Client: The target is a peptidyl-prolyl cis-trans isomerase: MPSGVVVQTLTKGTGPSPKASDSVKVHYRGTLTDGKEFDSSYKRGQPISFPLNRVIPCWTEGVQKMQVGGKAKLTCPAATAYGANGVPGTIPPNATLNFEVELLGIGG

The starting minibinder is: MTLKEAMDKLIELYKKEKKEGASHASKDFTFLAYLLAIKEKGKDSDEEIISELVYSFENNQGMSREDVIELLEDMKKEFGEYAEAFDVFIEALR

Backbone model:
């Protein structure tokens, strides 16, 4: 992808792929390149829903490549995520992020 | 309310949202996290804050000033308790 986002299919879903205008329901885990986890919906015990145009660009682009019922690893260059700012104490400046995403559904 | 006061108020929102488990995939959380990062860099003049914010969104999110204003208008509706602080940023971005 021109953005540098990489989508690695782990489980191919059987359902439709979302569009940027859709909301999606996911479980996900976010890790730094050294494997340190910075975020997880699994730890919160609930999946989470987003409008796909209200997430970081890595997700907007990458989740559209998934099918409902599928699981993928997204590799997010910093420019598609938190860039030079990072998230103080959590995500360092210019960090590449890995997300493991389960796409559970489309729609609100 | 000054821009610096608005920034500090929205950093309060950042802390609340982070404690409540806000998703790091969220664009809303991205905006709040950028404010904390800007403050920790010691940027506290209006020009420095706005310049850093605009640069960050243009380069990392592909968003114009108008796009950022639209995001903040939406966040203001969601976080009505913080509406005054959002308005300060919206006006400064115009």
């Amino acid at each position: 992808m021109p953005s540098g986002v990489v989508v690695q299919t782990l489980t191919k879903g059987t359902g439709p792929s979302p569009k940027a205008s859709d909301s999606v329901k996911v479980h996900y885990r976010g890790t730094l390149t050294d494997g340190k986890e910075f975020d997880s919906s699994y730890k919160r015990g609930q999946p989470i829903s987003f409008p796909l145009n209200r997430v970081i660009p890595c997700w907007t682009e990458g989740v559209q490549k998934m099918q409902v019922g599928g699981k993928a690893k997204l590799t997010c260059p910093a420019a598609t995520a938190y860039g030079a700012n990072g998230v103080p104490g959590t995500i360092p400046p210019n960090a590449t992020l890995n997300f493991e995403v389960e796409l559970l559904g489309i729609g609100g | 309310m000054t821009l610096k006061e608005a920034m500090d108020k929205l950093i309060e929102l950042y802390k609340k949202e982070k404690k409540e488990g806000a998703s790091h995939a969220s664009k809303d959380f991205t905006f709040l996290a950028y404010l904390l990062a800007i403050k920790e860099k010691g940027k506290d003049s209006d020009e420095e804050i706005i310049s850093e914010l605009v640069y960050s969104f243009e380069n990392n999110q592909g968003m114009s000033r108008e796009d950022v204003i639209e995001l903040l208008e939406d966040m203001k509706k969601e976080f009505g308790e913080y509406a005054e602080a959002f308005d300060v940023f919206i006006e400064a971005l115009r």

Consultant: Every structure and binding outcome here is computed rather than measured.

Client: Suppose the binder takes K27P and L36K. What happens to binding?

Consultant: It likely weakens sharply, so the starting design stays. In binder helix 2, K27 pairs backbones with target R54, and L36 rests against target P88. The variant has no reliable predicted placement. Proline cannot donate a backbone hydrogen bond, and lysine adds charge beside a nonpolar ring, so either could be responsible.

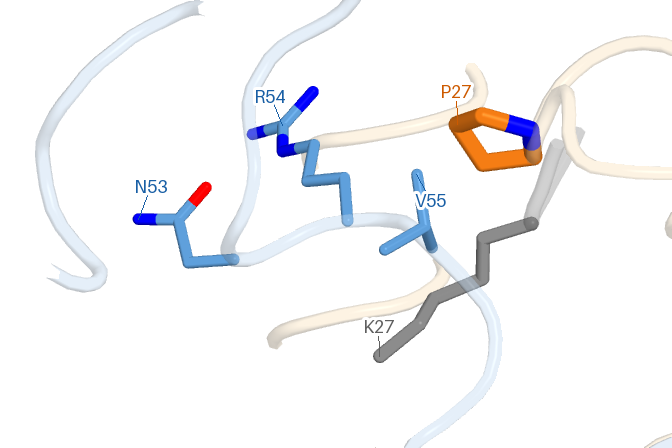
K27P near target N53, R54 and V55, with the old side chain gray, the new one orange and target residues blue. These views use one predicted model apiece and draw its polar contacts as dashes; a bond that most other predictions lack is treated as absent in the text.

Client: Is the H24L, N60E variant a stronger or weaker binder than the best design so far?

Consultant: Weaker, by prediction. In the binder's loop, leucine keeps H24's backbone bonds and adds packing against target Y82 and V87, but gives up the side-chain hydrogen bond to target D39. E60, in helix 3, gains a bond to the target's A84 backbone. Elsewhere, binder Y34 loses target Y82 and binder L71 loses target R54, which may outweigh the gains.

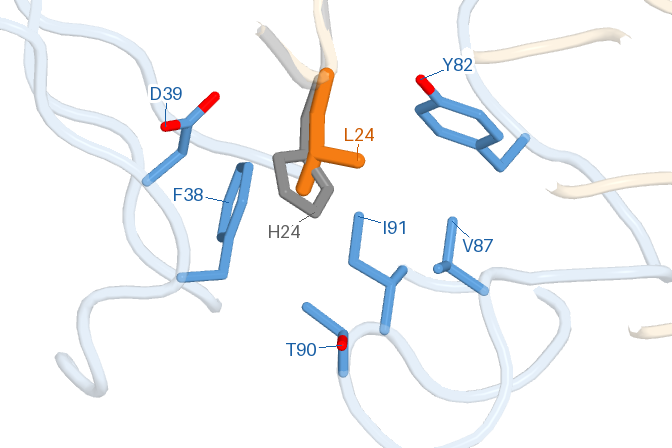
H24L with target F38, D39, Y82 and V87.

Client: What is the expected outcome of Y14A with A37I?

Consultant: Probably much diminished binding. Y14, in helix 1, leans on target V87, while A37, in helix 2, fits against target N85 and P88. The variant finds no convincing position on the target. Alanine may leave a gap, or isoleucine may crowd a tight spot.

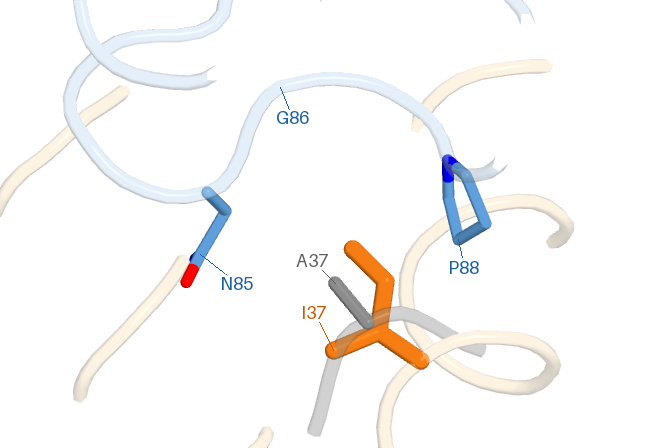
A37I beside target N85, G86 and P88.

Client: Would you expect S23I and Q61W to destabilise the complex?

Consultant: Yes, likely by a lot. The binder's loop residue S23 hydrogen-bonds to target Y28, and Q61, in helix 3, to the target's A81 backbone. Both replacements put greasy bulk where a polar group serves, but the predicted arrangement is too uncertain to show which matters.

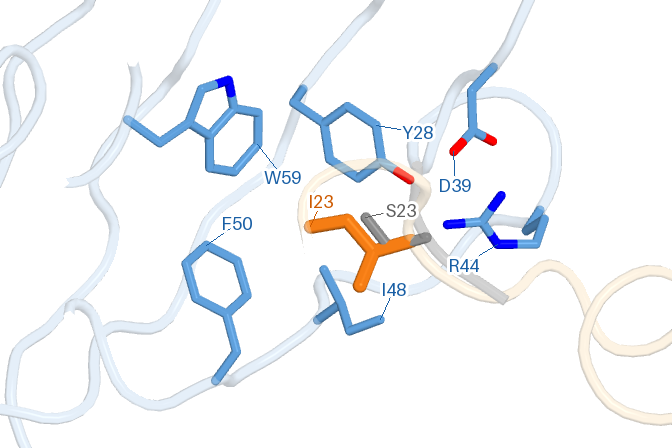
S23I among target Y28, D39 and F50.

Client: Suppose we introduce H24P and K27H. How does binding respond?

Consultant: It probably weakens. H27 keeps the backbone pairing with target R54, but P24 loses the hydrogen bonds to target D39. Binder S23 also lets go of target Y28 and F50, so proline may be reshaping the loop. The starting design still leads.

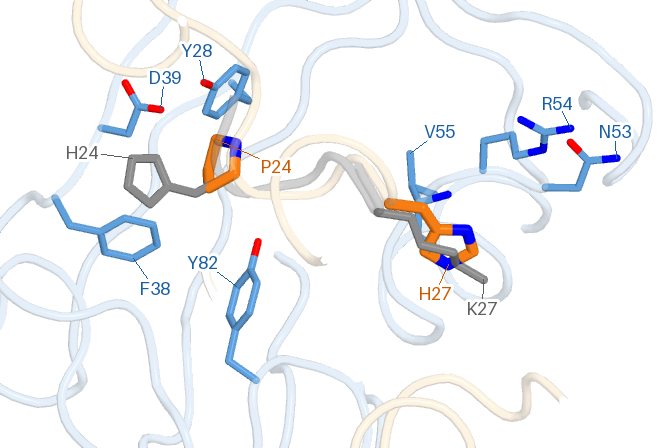
H24P and K27H with target D39, R54, V55 and Y82.

Client: Which describes T30V with Y34F, stronger or weaker?

Consultant: Much stronger, the predictions say, and both replacements carry forward. These helix 2 residues each shed a hydroxyl. V30 still packs against target Y82, without threonine's hydrogen bond, and F34 keeps its contacts with target Y82 and N85. No new contact explains the gain. Perhaps nonpolar groups are cheaper to bury around that ring, though neither replacement can be credited alone.

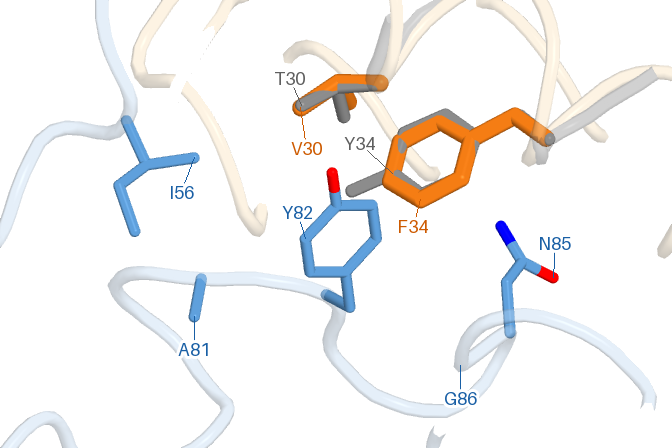
T30V and Y34F around target Y82 and N85.

Client: What should we expect from V30I and F34Q?

Consultant: Probably far poorer binding than the best design so far. The larger I30 reaches target I56 as well as Y82. Q34 hydrogen-bonds to target N85 and the G86 backbone but leaves Y82, and binder S56 loses its bond to N85. The new polar contacts seem a poor trade for aromatic packing.

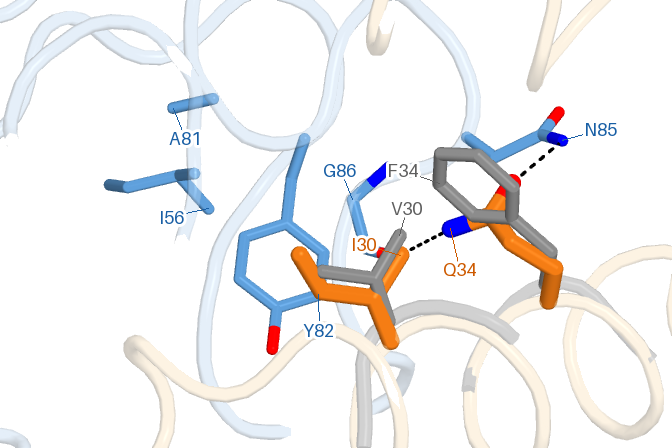
V30I and F34Q with target I56, Y82, N85 and G86.

Client: Would V30G and N59M destabilise the complex?

Consultant: Yes, a large destabilisation is predicted. Glycine hardly reaches target Y82 and tends to loosen helices, and binder Y14 loses target V87. Position 59, in helix 3, only grazes target A79 before and after, so the missing valine is the likelier cause.

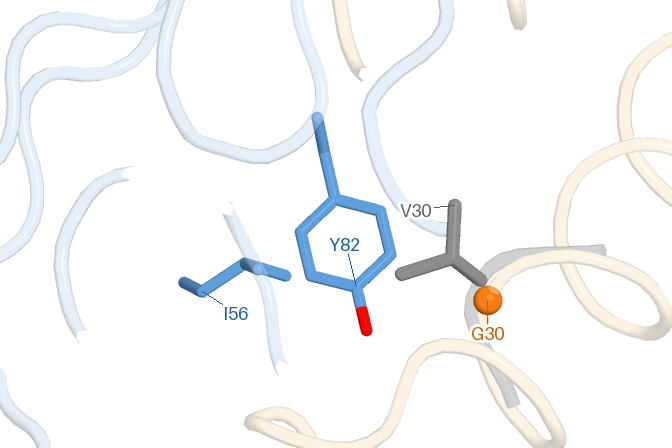
V30G near target I56 and Y82.

Client: Suppose F29Q and K41L go in. What happens?

Consultant: Binding likely falls steeply. Both sit in helix 2. Leucine cannot make K41's hydrogen bond to target N85 and has no lasting target contact. F29 only brushes the target, but its ring might support the binder's own fold in a way glutamine cannot.

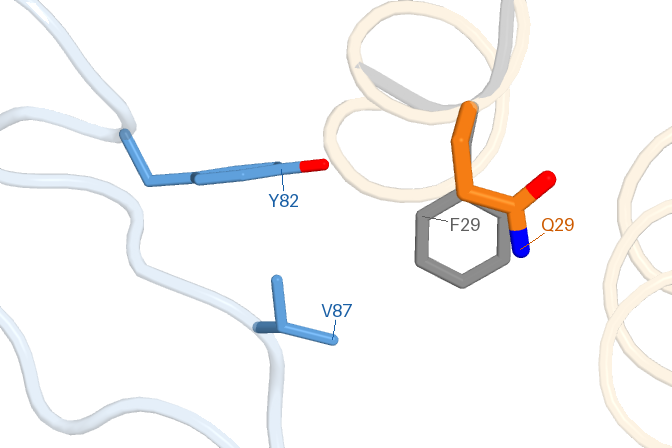
F29Q near target Y82 and V87.

Client: Is A22W with E40D stronger or weaker?

Consultant: Weaker, as modelled. Loop position 22 scarcely meets target D39 even as tryptophan, and the shorter D40, in helix 2, still touches target P88. Binder F29 gains packing against target Y82 and V87 while binder Y14 loses V87. These shifts don't clearly explain the decline.

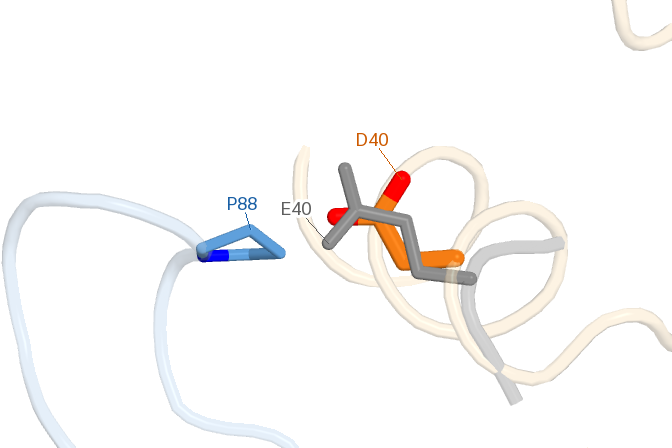
E40D beside target P88.

Client: What is the expected result of Y14F and L71A?

Consultant: Probably much diminished binding. F14 still meets target V87, but alanine in helix 4 is too short to keep L71's packing against target R54. An arginine's long stem benefits from nonpolar cover, so that loss is plausible, though Y14's hydroxyl could also matter.

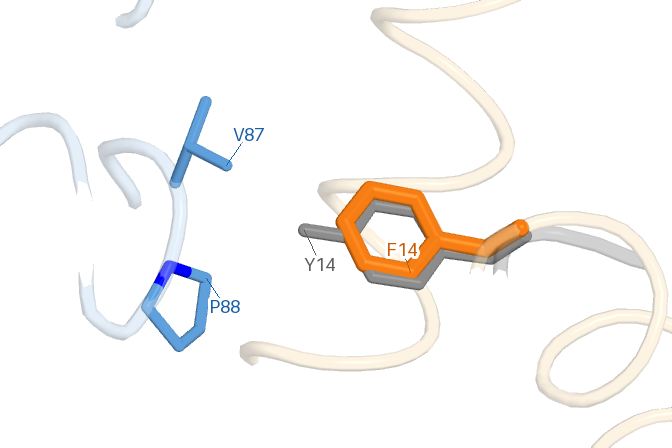
Y14F beside target V87 and P88.

Client: Would you expect Q61Y and D74N to destabilise the complex?

Consultant: Yes, that is likely. Y61 preserves glutamine's contacts with target P57 and A81. In helix 4, the neutral N74 gives up the salt bridge to target R54, and binder K27 loses a bond to the target's V55 backbone. The missing charge is the more apparent cost.

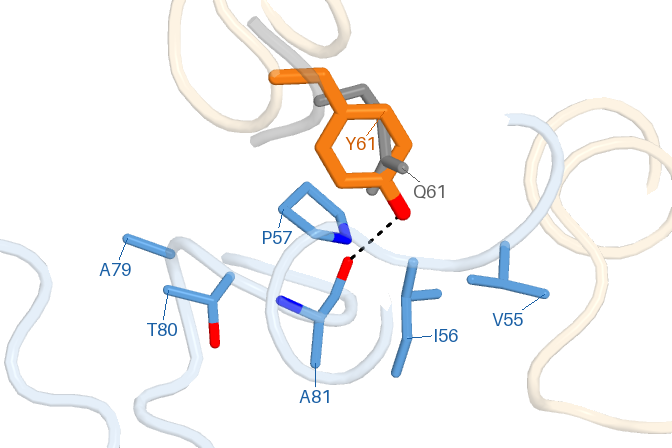
Q61Y with target P57 and A81.

Client: Suppose we make K18L and S56N. What becomes of binding?

Consultant: It probably weakens greatly. Leucine in helix 1 forfeits K18's hydrogen bond to target T90. N56, in helix 3, still bonds to target N85, yet binder F34 comes away from target Y82. The larger side chain may disturb its neighbours.

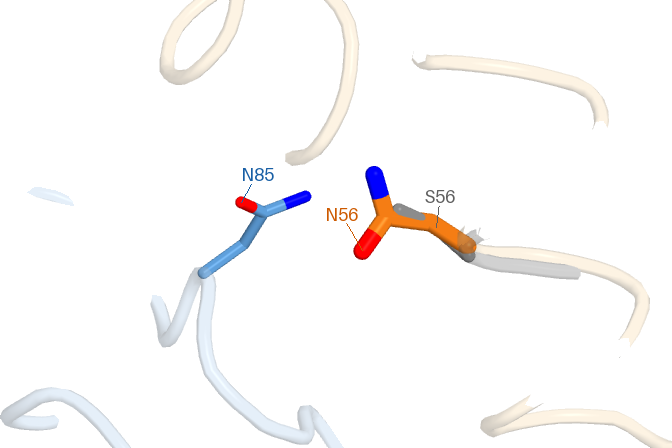
S56N beside target N85.

Client: Does G21D with S56M make a stronger binder or a weaker one?

Consultant: A weaker one is predicted. In the loop, D21 keeps glycine's backbone bond to target R44 and adds packing, but no salt bridge. M56 trades the hydrogen bond to target N85 for packing. Binder A33 and F34 lose their target contacts, again suggesting that bulk at 56 disturbs helix 2.

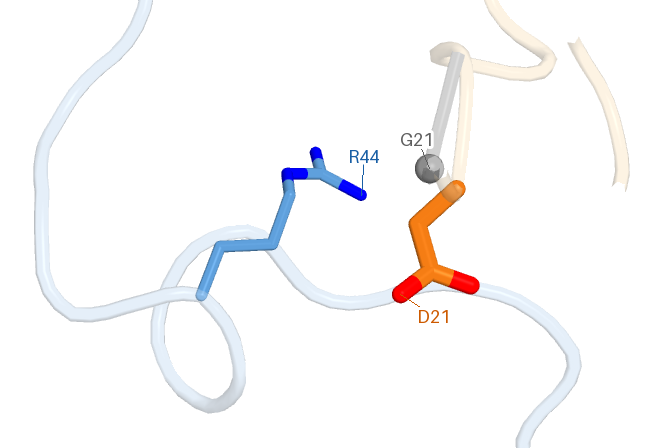
G21D beside target R44.

Client: What outcome do you expect for H24F and A25V?

Consultant: Probably improved binding, and both join the best design so far. F24 gives up histidine's side-chain bond to target D39 but extends its packing to target V87, T90 and I91. V25 keeps alanine's contact with target W59 and also reaches target Y28, F50, V55 and F99. The backbone bonds survive, so the pair seems to fill a hydrophobic pocket better without unseating the loop.

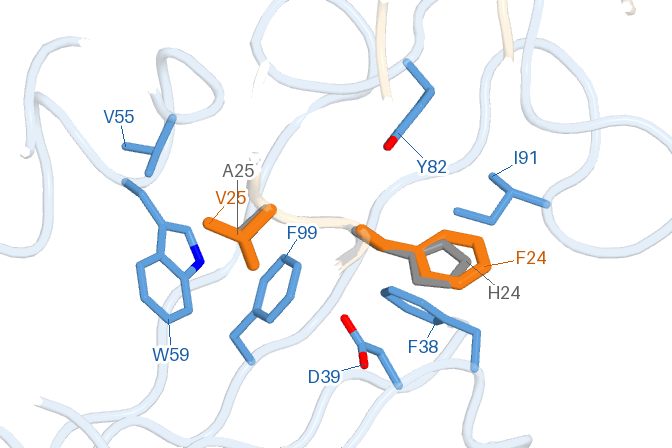
H24F and A25V among target F38, V55, W59, I91 and F99.

Client: Would F24H with A33L destabilise the complex?

Consultant: Yes, likely severely. Histidine regains its bond to target D39 but lacks phenylalanine's packing against target F38, T90 and I91. L33, in helix 2, still touches target V87, while binder Y14, F34 and L36 all lose packing. Leucine may act as a wedge, so the reversal cannot take all the blame.

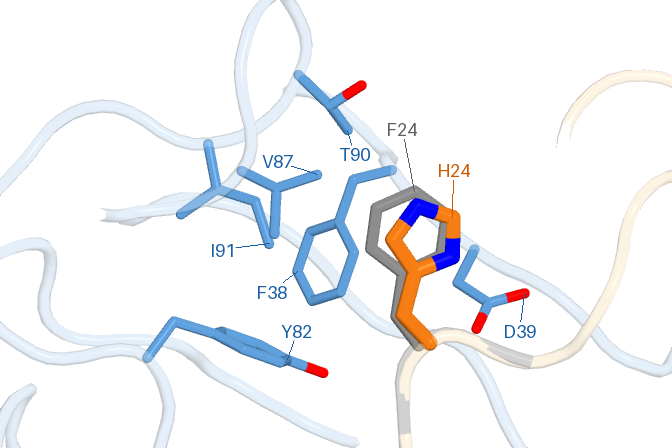
F24H with target F38, D39, T90 and I91.

Client: Suppose F24I and A37G are introduced. What happens to binding?

Consultant: It likely drops a long way. I24 keeps most of phenylalanine's contacts, losing target T90 and gaining Y82. G37 leaves target N85 and hardly touches P88, and binder Y14 loses target V87. A poorer pocket fit and a looser helix 2 could both contribute.

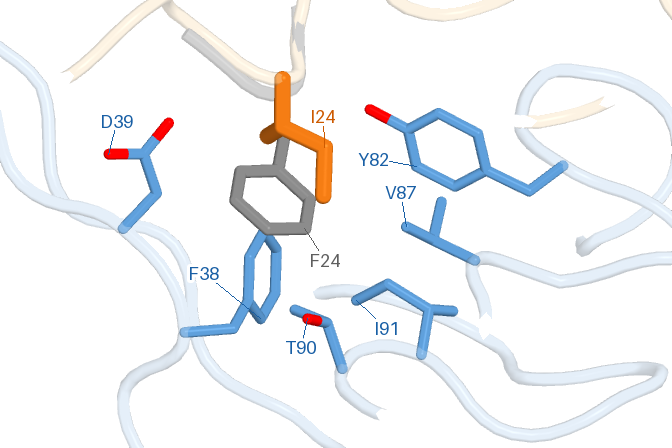
F24I with target F38, Y82, T90 and I91.

Client: Is the S23P, K41H variant stronger or weaker?

Consultant: Weaker, according to the prediction. P23 packs against target I48 and F50 but cannot hydrogen-bond to Y28, and the shorter H41 loses lysine's bond to target N85. Binder V25 also trades target Y28 and V55 for I56, suggesting a shift in the pocket.

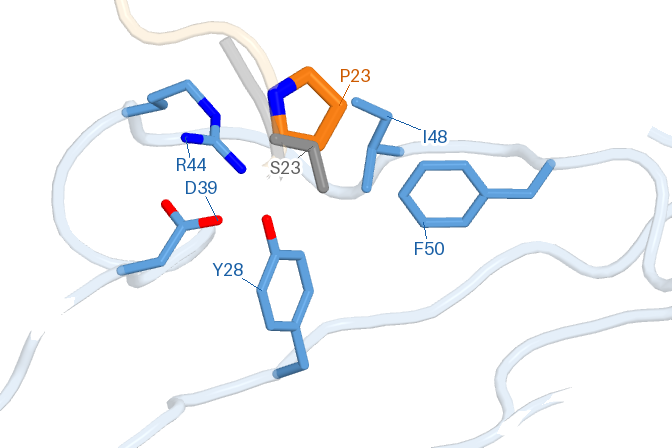
S23P with target Y28, I48 and F50.

Client: What is the expected outcome of S23D and S56L?

Consultant: Probably far weaker binding. D23 keeps the bond to target Y28 and forms a salt bridge with R44, but lies near the target's like-charged D39. L56 loses the bond to target N85. Binder V25 shifts again and binder F34 loses target Y82, so repulsion and crowding may both count.

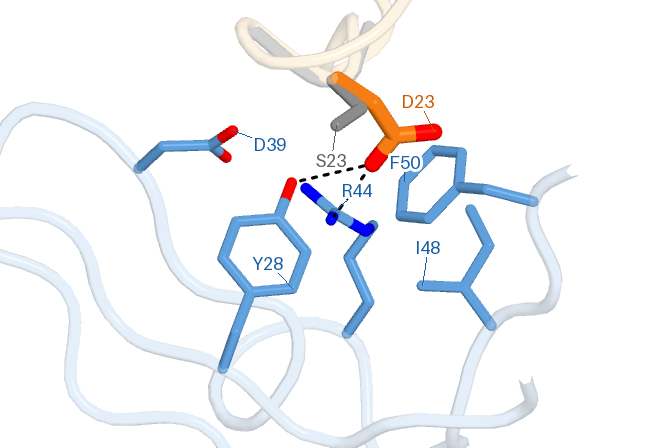
S23D with target Y28, D39 and R44.

Client: Which design comes out best overall?

Consultant: The one carrying H24F, A25V, T30V and Y34F, predicted to bind far better than the start, with a confidently modelled interface: MTLKEAMDKLIELYKKEKKEGASFVSKDFVFLAFLLAIKEKGKDSDEEIISELVYSFENNQGMSREDVIELLEDMKKEFGEYAEAFDVFIEALR

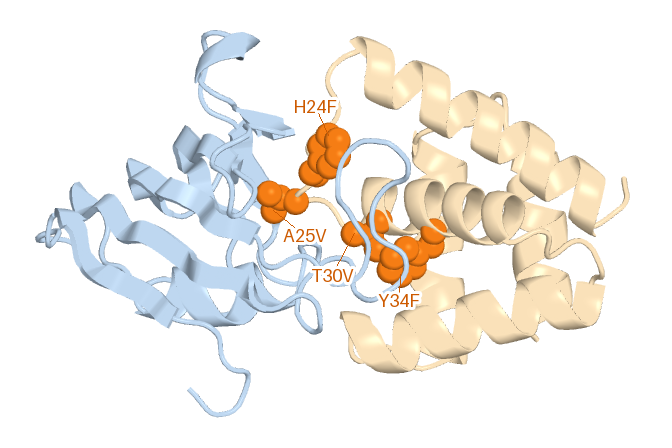
The whole final complex, with the target pale blue, the binder pale orange and the side chains that differ from the start as orange spheres.

Client: What does this target want from a binder?

Consultant: The predictions favor a loop that fills the hydrophobic pocket with F24 and V25 while bonding its backbone to target D39, I56 and Y82. They favor nonpolar V30 and F34 against target Y82, and small A33 and A37 along the target's loop from N85 to P88.

Around that core, they favor keeping the binder's polar anchors: S23 to target Y28, K18 to target T90, and K41 and S56 to target N85. Target R54 appears to want acidic partners at binder 28 and 74, leucine at 71 and backbone pairing at 27.

They disfavor proline at binder 23, 24 or 27, glycine at 30 or 37, and anything larger than serine at 23 or 56. Since every round pairs two replacements, each preference for a single position remains an inference.